# Reading a Three-Helix Binder Against a Cupredoxin-Domain Protein

The target is a cupredoxin-domain containing protein from Pseudomonadota, and the binder is an 83-residue minibinder built from three helices. Every pose and every verdict below is a structure prediction model's view of the interface, not something measured in a lab.

Target sequence: MARAILLAALLLAAPAPAEEPLPSFRIEMKDGVVTPRRLEVPAGVAFKIEIVNSGATPAEFESLRMRKEKVLSPGAESFVTVRRLSPGDYPFFEEFHLEMDSAHGLIVAKESEGQ

Starting binder sequence: QNEEERERRLERFYRFYRKHRKAIKDAESLEEVAELMEQYQEKFEEFLESEDEDLDDEEYEKVREERRELKQAFLEFWRRFAQ

A model of the two together, with the target as the first chain:
Amino acid sequence: MARAILLAALLLAAPAPAEEPLPSFRIEMKDGVVTPRRLEVPAGVAFKIEIVNSGATPAEFESLRMRKEKVLSPGAESFVTVRRLSPGDYPFFEEFHLEMDSAHGLIVAKESEGQ
Amino acid sequence: QNEEERERRLERFYRFYRKHRKAIKDAESLEEVAELMEQYQEKFEEFLESEDEDLDDEEYEKVREERRELKQAFLEFWRRFAQ
Repeated sequence: MARAILLAALLLAAPAPAEEPLPSFRIEMKDGVVTPRRLEVPAGVAFKIEIVNSGATPAEFESLRMRKEKVLSPGAESFVTVRRLSPGDYPFFEEFHLEMDSAHGLIVAKESEGQ
Repeated sequence: QNEEERERRLERFYRFYRKHRKAIKDAESLEEVAELMEQYQEKFEEFLESEDEDLDDEEYEKVREERRELKQAFLEFWRRFAQ
């Protein structure tokens, strides 16, 4: 019979240092194609961007204005943590396929509008 | 904090980078290279978190240039292995 056996892997893997989980976003990179090409994030608060390379070639997420970059082998997953952004536009790109238009995207930091 | 301590931290980071670049060039498997890249990036992110407010744009660009050579070694390994 099935059992609640993943309990150790699921239940004990949640030791949160700040008791409040960071807002999390995801960017996929596949052989020069980034998805999504536009990502809205909250300004003024910390957040995480999960990054996956689902392609067959190496990839690098990079944003100069955020001073963040991460190299990923094919099939790898990782993340970057962003402490806070002023409202505005933060271009990003996949540097190993920089010549492709599809390798460029935009992160837009927006203030909360209350609604 | 002061210029002397910052210079020491930068030198330690560059030494760490050169060690990892050499290890990547000597690596014998993709698994080894992946581990080396992960270790390098974790250390680099810790370094930036501690130094980001102190690095001006020129210093940051020098750090990026050092990373370019390590990334190049990584790409060269991948190119050879994929053949």

In the starting pose, helices 2 and 3 of the binder lie against the target, while helix 1 stays behind them. From helix 2, binder Met37 and Gln41 rest on target Val71, Glu45 pairs with target Lys70, and Asp52 pairs with target Arg67. From helix 3, binder Arg64 pairs with target Glu62, and Lys71 reaches a group of target glutamates: Glu60, Glu69 and Glu95. Further along, binder Phe74, Leu75 and Trp78 cover target Pro58, with Val71, Phe96 and Pro74 around it. This design is the first incumbent, the design each candidate must beat.

## Charged partners along the target strand

Problem: Binder residue 67 sits midway along helix 3. What happens if its charge is removed, with Arg67Leu?

Solution: The candidate is more likely to bind, by the model, and becomes the incumbent. Arg67 formed a salt bridge with target Glu69; Leu67 only grazes that residue, while binder Tyr40 gains a hydrogen bond to it. The arginine's charge may be dispensable because binder Lys71 also pairs with Glu69.

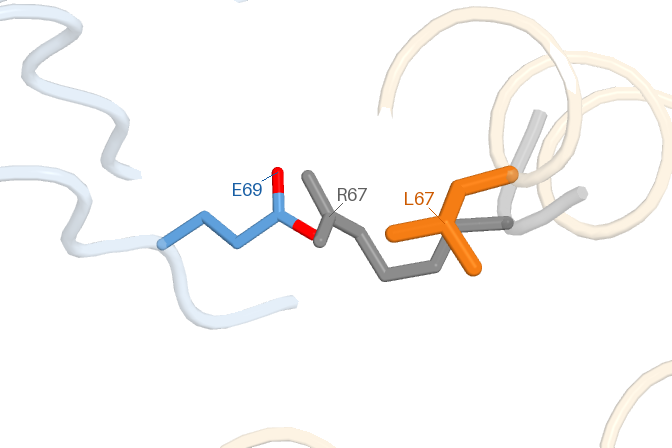
Arg67Leu in close-up beside target Glu69, with the old side chain gray, the new one orange and the target blue. The close-ups each come from a single predicted structure, whose polar contacts are dashed; the text goes by what most predictions agree on, which may be fewer bonds.

Problem: Can three polar or charged positions be retuned together, with Phe44Tyr + Glu49Lys on helix 2 and Lys71Arg on helix 3?

Solution: The combination is predicted to weaken binding severely, so the incumbent stays. Phe44 packed on target Glu69, and Lys71 paired with target Glu60, Glu62, Glu69 and Glu95; Glu49 had no steady partner. The model finds no placement it trusts for the new binder, so the fate of these contacts is unreadable. Arginine keeps lysine's positive charge, so charge alone does not explain the fall, and the three mutations cannot be separated.

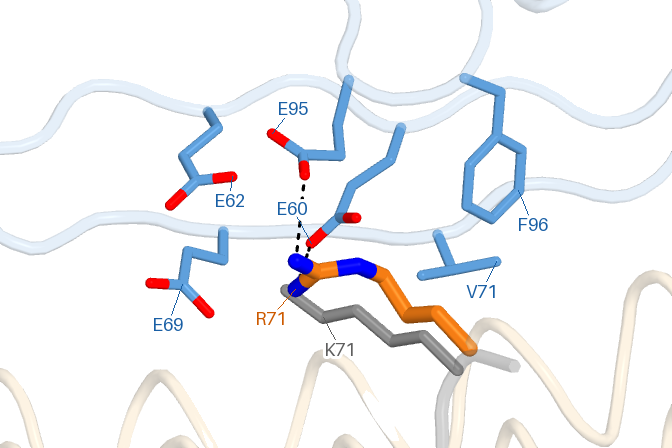
Lys71Arg in close-up, with target Glu60, Glu62, Glu69, Val71, Glu95 and Phe96.

Problem: Glu45 is on helix 2 and Trp78 near the end of helix 3. Do smaller relatives serve as well, in Glu45Asp + Trp78Phe?

Solution: This pair is computed to be unfavorable, and the incumbent is kept. Asp45 still pairs with target Lys70, and Phe78 still packs on target Pro58 and Pro74, as the tryptophan did. Tyr40's hydrogen bond to target Glu69 disappears. Phenylalanine's smaller surface could cover the prolines less fully, but the shared test leaves that open.

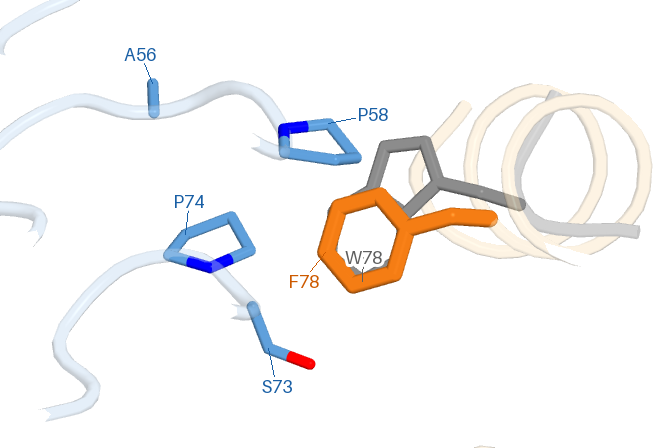
Trp78Phe in close-up, with target Ala56, Pro58, Ser73 and Pro74.

## The Pro58, Val71 and Phe96 patch and its surroundings

Problem: Binder Phe74 faces the target from helix 3. Can a flexible, non-aromatic side chain replace it, as in Phe74Met?

Solution: By the model, this candidate is far less likely to bind, and it is dropped. Phe74 packed on target Pro58, Val71 and Phe96; Met74 keeps the proline and phenylalanine but loses Val71. Tyr40's hydrogen bond to target Glu69 goes too. With one mutation made, the loss belongs to it, probably because methionine lacks the flat aromatic ring.

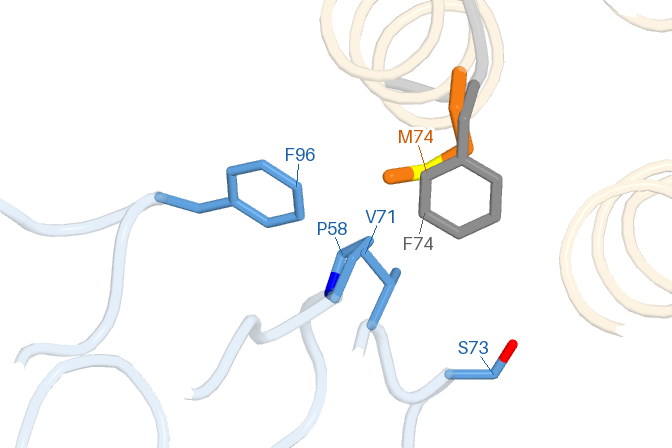
Phe74Met in close-up, with target Pro58, Val71, Ser73 and Phe96.

Problem: What if helix 2 and the loop after it become greasier, through Gln41Trp + Glu45Ala + Leu55Phe?

Solution: Binding is predicted to be impaired, and by a large margin; the incumbent remains. Gln41 packed on target Lys70 and Val71 and its side chain hydrogen-bonded to Val71's backbone, Glu45 paired with Lys70, and Leu55 used its own backbone to hydrogen-bond to target Arg67. The new pose is too uncertain to compare. Alanine cannot replace glutamate's charge, which may contribute, though no single mutation can be blamed.

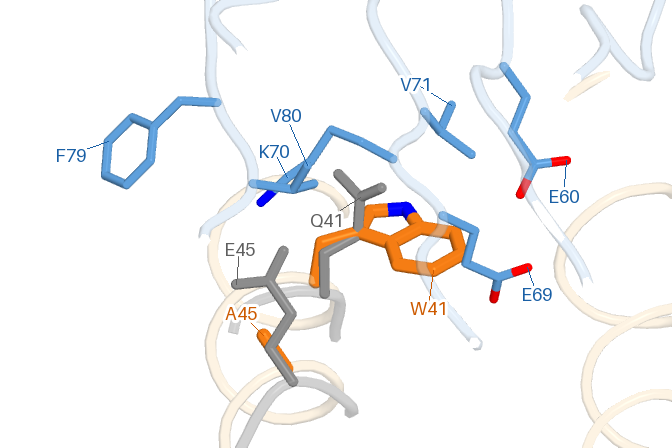
Gln41Trp and Glu45Ala, laid onto the earlier design's pose, near target Glu60, Glu69, Lys70, Val71, Phe79 and Val80.

Problem: Helix 2 gives up a charge and helix 3 changes twice in Glu49Ser + Tyr60Asp + Leu75Tyr. Does the interface tolerate it?

Solution: The set is computed to be strongly unfavorable and is not carried forward. Before, Tyr60 packed on target Arg67 and Leu75 on target Pro58 and Phe96, while Glu49 held nothing steadily. Afterwards the model cannot place the binder with confidence. Tyrosine is bulkier and more polar than leucine, which could disturb a greasy contact, but the blame stays shared.

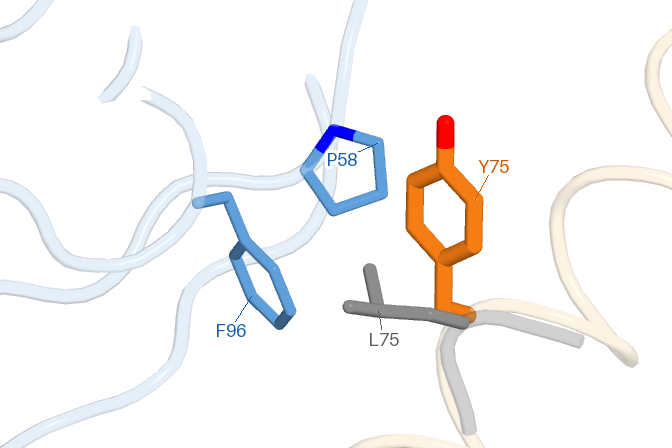
Leu75Tyr in close-up, with target Pro58 and Phe96.

Problem: Arg68Met + Phe74Leu makes two helix 3 positions uncharged and non-aromatic. How does the interface respond?

Solution: Much worse, in the model's view: binding is predicted to weaken greatly, and the incumbent holds. Phe74 had packed on target Pro58, Val71 and Phe96, with Arg68 lightly touching target Glu95. No dependable pose emerges to show what replaces them. Leucine, like methionine, offers no ring at position 74, a likely factor, although Arg68Met may share the cost.

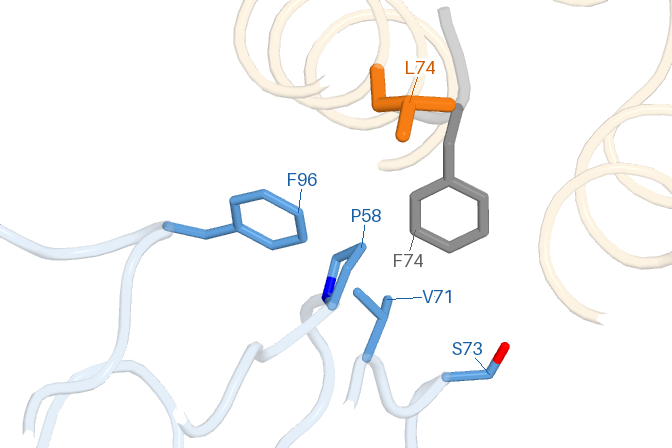
Phe74Leu in close-up, with target Pro58, Val71, Ser73 and Phe96.

Problem: What does reversing the charge at binder position 68 do, with Arg68Asp alone?

Solution: The change is predicted to impair binding, so it is set aside. Arg68 made only slight contact with target Glu95, but Asp68 brings a second negative charge close to it. Repulsion between like charges is the probable cause. Tyr40's hydrogen bond to target Glu69 is also lost.

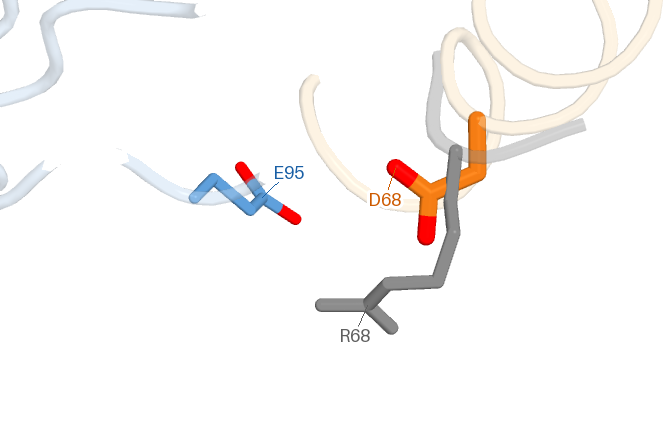
Arg68Asp in close-up beside target Glu95.

## The loop and the neighbouring helix ends

Problem: Leu55 lies in the loop between helices 2 and 3, and Phe74 on helix 3. What do Leu55Met + Phe74Tyr bring?

Solution: Together they are predicted to strengthen binding, and the candidate becomes the new incumbent. Tyr74 keeps the packing on target Pro58, Val71 and Phe96 and adds a hydrogen bond to target Ser73. Met55 retains its backbone hydrogen bond to target Arg67, while Tyr40 loses its bond to Glu69. A ring with a polar hydroxyl plausibly suits this spot, though the loop mutation came along too.

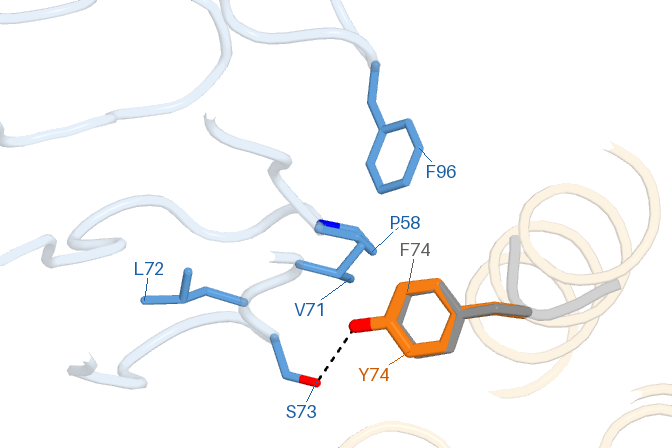
Phe74Tyr in close-up, with target Pro58, Val71, Leu72, Ser73 and Phe96.

Problem: Helix 2 changes at three places in Glu35Arg + Leu48Met + Asp52Asn. Is its grip on the target altered?

Solution: The candidate is more likely to bind, by the model, and replaces the incumbent. Leu48 and Asp52 barely met target Arg67 in the previous pose; now Met48 packs on it and Asn52 hydrogen-bonds to it. Arg35 touches nothing on the target, as Glu35 did. Methionine's longer chain may reach the arginine better, but the gain belongs to the group.

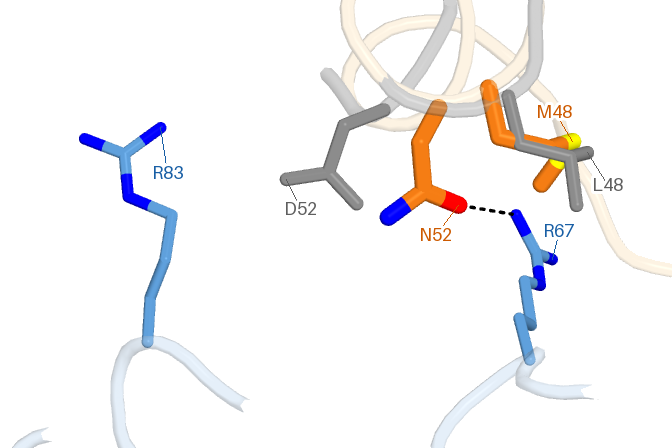
Asp52Asn and Leu48Met in close-up, with target Arg67 and Arg83.

Problem: Can more aromatic surface help, with Ala34Phe on helix 2 and Leu67Phe + Trp78Phe on helix 3?

Solution: It is computed to be unfavorable, and the incumbent survives. Phe34 gains packing on target Ser73 and Pro74, Phe67 packs on target Glu69, and Lys71 adds a salt bridge with Glu62. Phe78 still covers Pro58 and Pro74 and touches Thr57, but loses Ser73, and Tyr74 loses its hydrogen bond to Ser73's backbone. The added contacts do not explain the decline; trading tryptophan for a smaller ring is one possible cost.

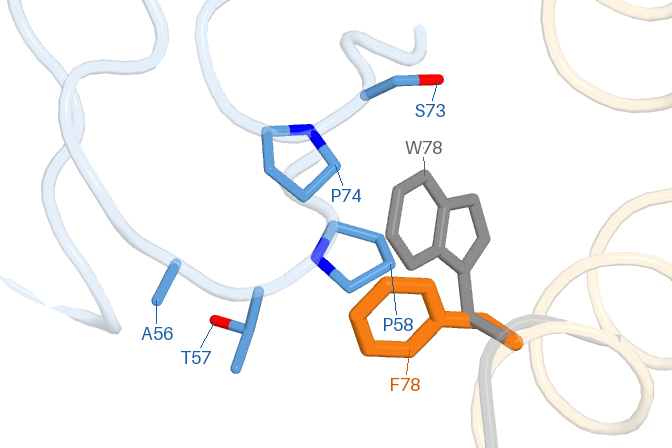
Trp78Phe in close-up, with target Ala56, Thr57, Pro58, Ser73 and Pro74.

Problem: Glu53 is near the end of helix 2. Does the stiff residue in Glu53Pro matter there?

Solution: Hardly: the prediction is essentially unchanged, and the incumbent is retained. Neither Glu53 nor Pro53 has a steady contact with the target. Proline often disrupts the middle of a helix, but this site is close to the loop, where it may be easier to accommodate.

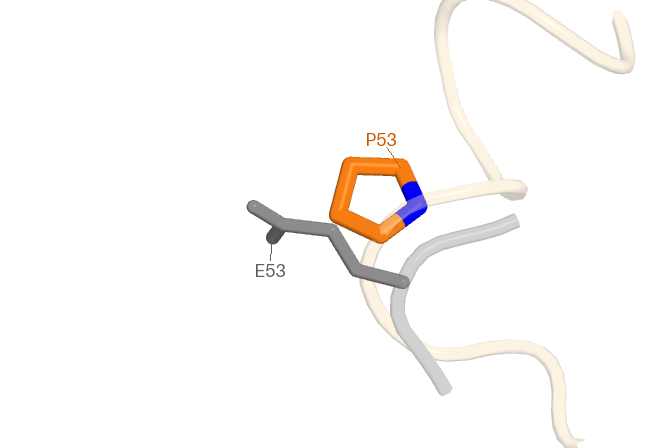
Glu53Pro in close-up, where no target residue is near enough to be drawn.

Problem: What follows from a larger loop residue and a weaker base on helix 3, in Met55Phe + Arg68His?

Solution: Binding is predicted to weaken, and neither mutation is kept. Phe55 preserves the backbone hydrogen bond to target Arg67, but His68 loses Arg68's light contact with target Glu95. Tyr40 regains a hydrogen bond to Glu69, evidently not enough to compensate. Histidine is shorter and less reliably charged than arginine, a possible reason, but the two effects are not separated.

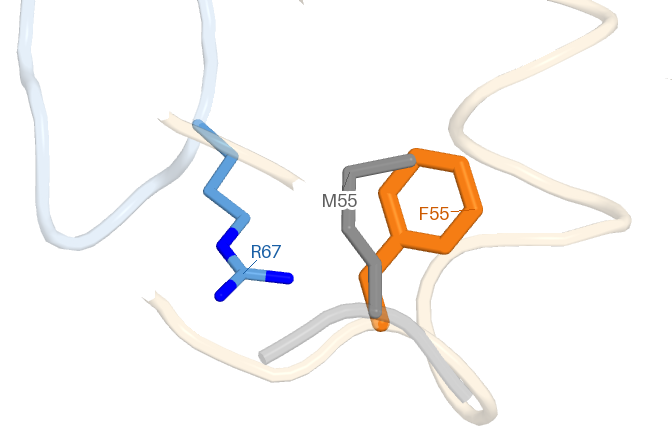
Met55Phe in close-up beside target Arg67.

## The strand face shared by helices 2 and 3

Problem: How does the interface take Met48Val on helix 2 with Tyr60Arg + Leu67Met on helix 3?

Solution: Poorly; the model rates this candidate less likely to bind, and the incumbent stays. Val48 still packs on target Arg67, but Arg60 loses the packing Tyr60 had there, and Met67 drops the faint touch on Glu69. Elsewhere, new contacts to Glu69 and Lys68 accompany the loss of Glu45's salt bridge with Lys70 and Met55's backbone bond to Arg67. Placing arginine near the target's own arginine is a plausible source of repulsion, but the mutations arrived together.

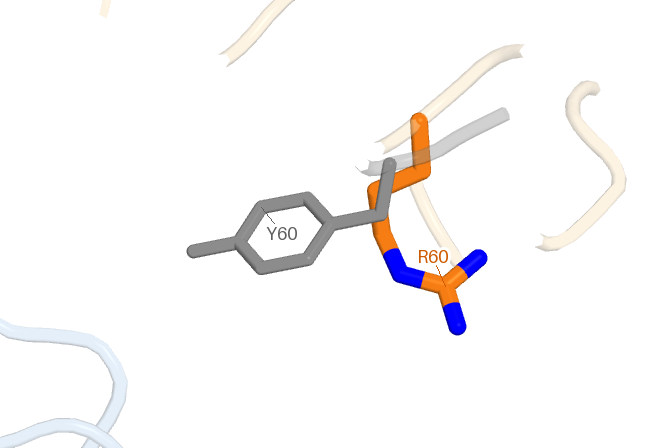
Tyr60Arg in close-up, with the old binder laid onto the new pose and no target residue near enough to be drawn.

Problem: Gln41Phe + Glu49Gln on helix 2 and Arg64Gly on helix 3 remove polar or charged groups. Are they missed?

Solution: The trio is predicted to impair binding and is discarded. Phe41 packs on target Glu69, Lys70 and Val71 but gives up Gln41's side-chain hydrogen bond to Val71's backbone. Gln49 just grazes target Arg83. Gly64 abandons Arg64's salt bridges with Glu62 and Glu95 and its packing on Leu64. Glycine has no side chain to do that work, probably part of the cost.

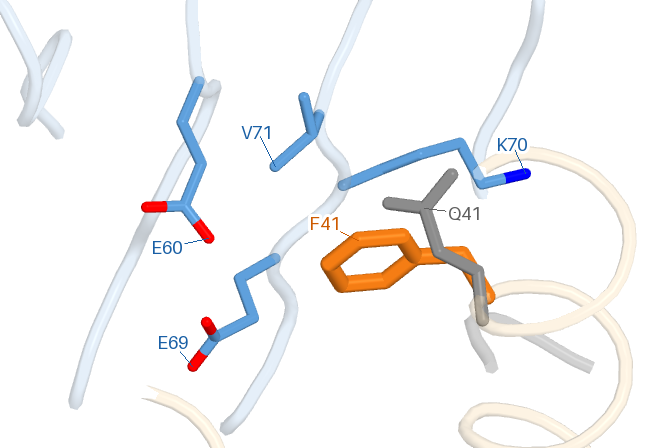
Gln41Phe in close-up, with target Glu60, Glu69, Lys70 and Val71.

Problem: What becomes of the interface with Gln41Arg + Glu49Ile on helix 2 and Tyr74Pro within helix 3?

Solution: The outlook falls sharply: the candidate is computed to be highly unfavorable, and the incumbent is unchanged. Gln41 had held target Lys70 and Val71, and Tyr74 had combined packing on Pro58, Val71 and Phe96 with hydrogen bonding to Ser73. No trustworthy pose shows what survives. Proline tends to break helices, a strong suspect here, though not an isolated one.

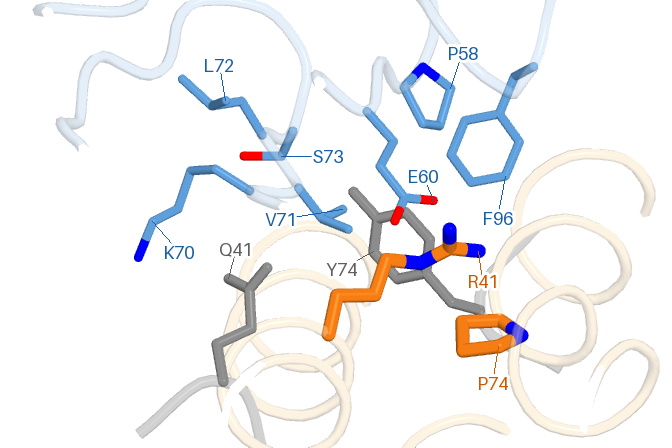
Tyr74Pro and Gln41Arg in close-up, with target Pro58, Glu60, Lys70, Val71, Leu72, Ser73 and Phe96.

Problem: Is leucine's greasy side chain needed at binder position 67, or will the small, polar one in Leu67Ser do?

Solution: The two are predicted to be about equal, so the incumbent is kept. Ser67 loses Leu67's faint touch on target Glu69, while Tyr40 regains a hydrogen bond to that residue. Leucine was doing little there, which may be why its loss costs little.

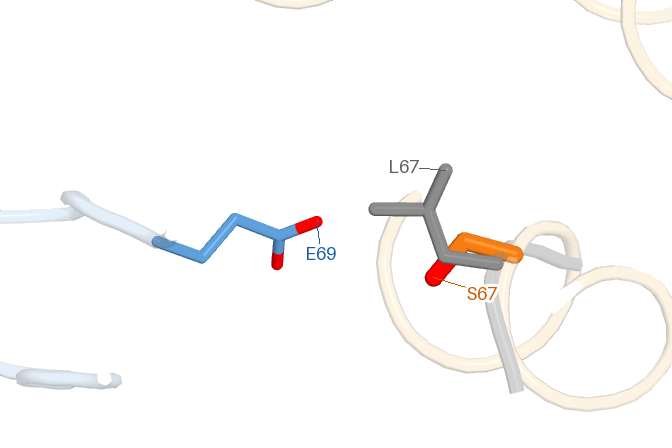
Leu67Ser in close-up beside target Glu69.

Problem: What do aromatic changes on all three helices do, in His20Tyr + Tyr40Phe + Leu67Phe?

Solution: They are predicted to improve binding, and the candidate becomes the incumbent. Phe67 packs on target Glu69 and Val71, and Lys71 gains a salt bridge with Glu62. Phe44's packing on Glu69 and Tyr74's hydrogen bond to Ser73's backbone are lost; residues 20 and 40 make no steady target contact. The broad ring at 67 may add useful surface, but its share of the gain is unproven.

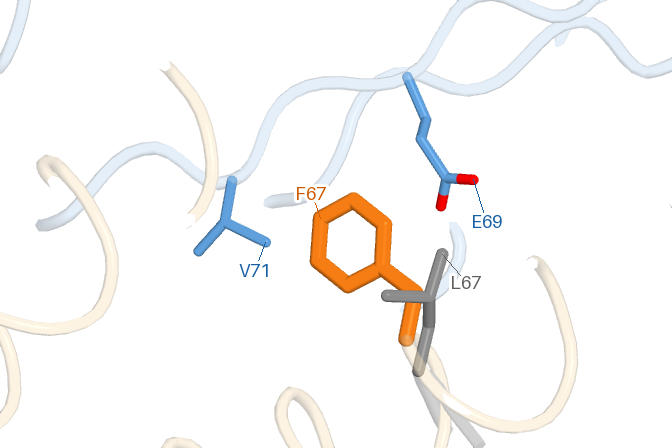
Leu67Phe in close-up, with target Glu69 and Val71.

## The overall best and what this target wants

The overall best is this last incumbent, predicted to be far more likely to bind than the starting design. It carries His20Tyr, Glu35Arg, Tyr40Phe, Leu48Met, Asp52Asn, Leu55Met, Arg67Phe and Phe74Tyr.

Final binder sequence: QNEEERERRLERFYRFYRKYRKAIKDAESLEEVARLMEQFQEKFEEFMESENEDMDDEEYEKVREEFRELKQAYLEFWRRFAQ

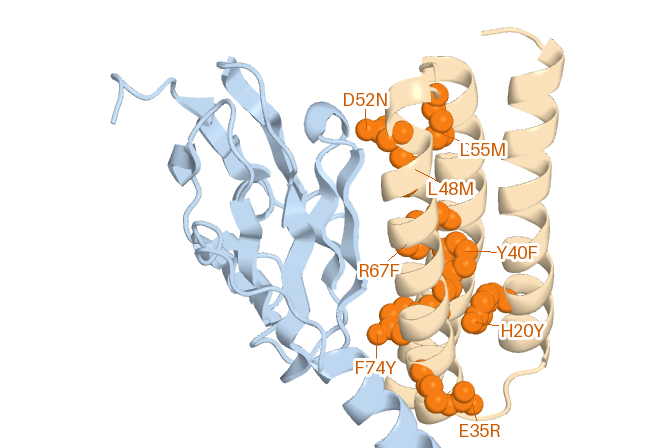
The whole final complex, with the target pale blue, the binder pale orange and the side chains that differ from the start shown as orange spheres.

The predictions favor an aromatic residue at binder position 74, against target Pro58, Val71 and Phe96. Methionine alone is costly there, leucine and proline appear only in failing combinations, and tyrosine, which can also reach Ser73, appears in a favored one. Keeping Leu75 and Trp78 beside it looks prudent, since their replacements appear only in weaker candidates.

The target's glutamates call for positive charge nearby. Lys71 and Arg64 supply it in the final pose, and Arg68 is best not made acidic near Glu95. At position 67, however, the positive charge is better removed: leucine beats arginine, serine matches leucine, and phenylalanine has mixed results in combinations.

On helix 2, Gln41 and Glu45 suit target Val71 and Lys70, while Met48, Asn52 and Tyr60 of helix 3 gather around target Arg67. Support for these choices comes from grouped mutations, so it remains tentative. The things to avoid are a non-aromatic residue at 74, a negative charge beside Glu95 and, more cautiously, a positive one beside Arg67. Extra contact is no guarantee either, as the candidate with Phe34 shows.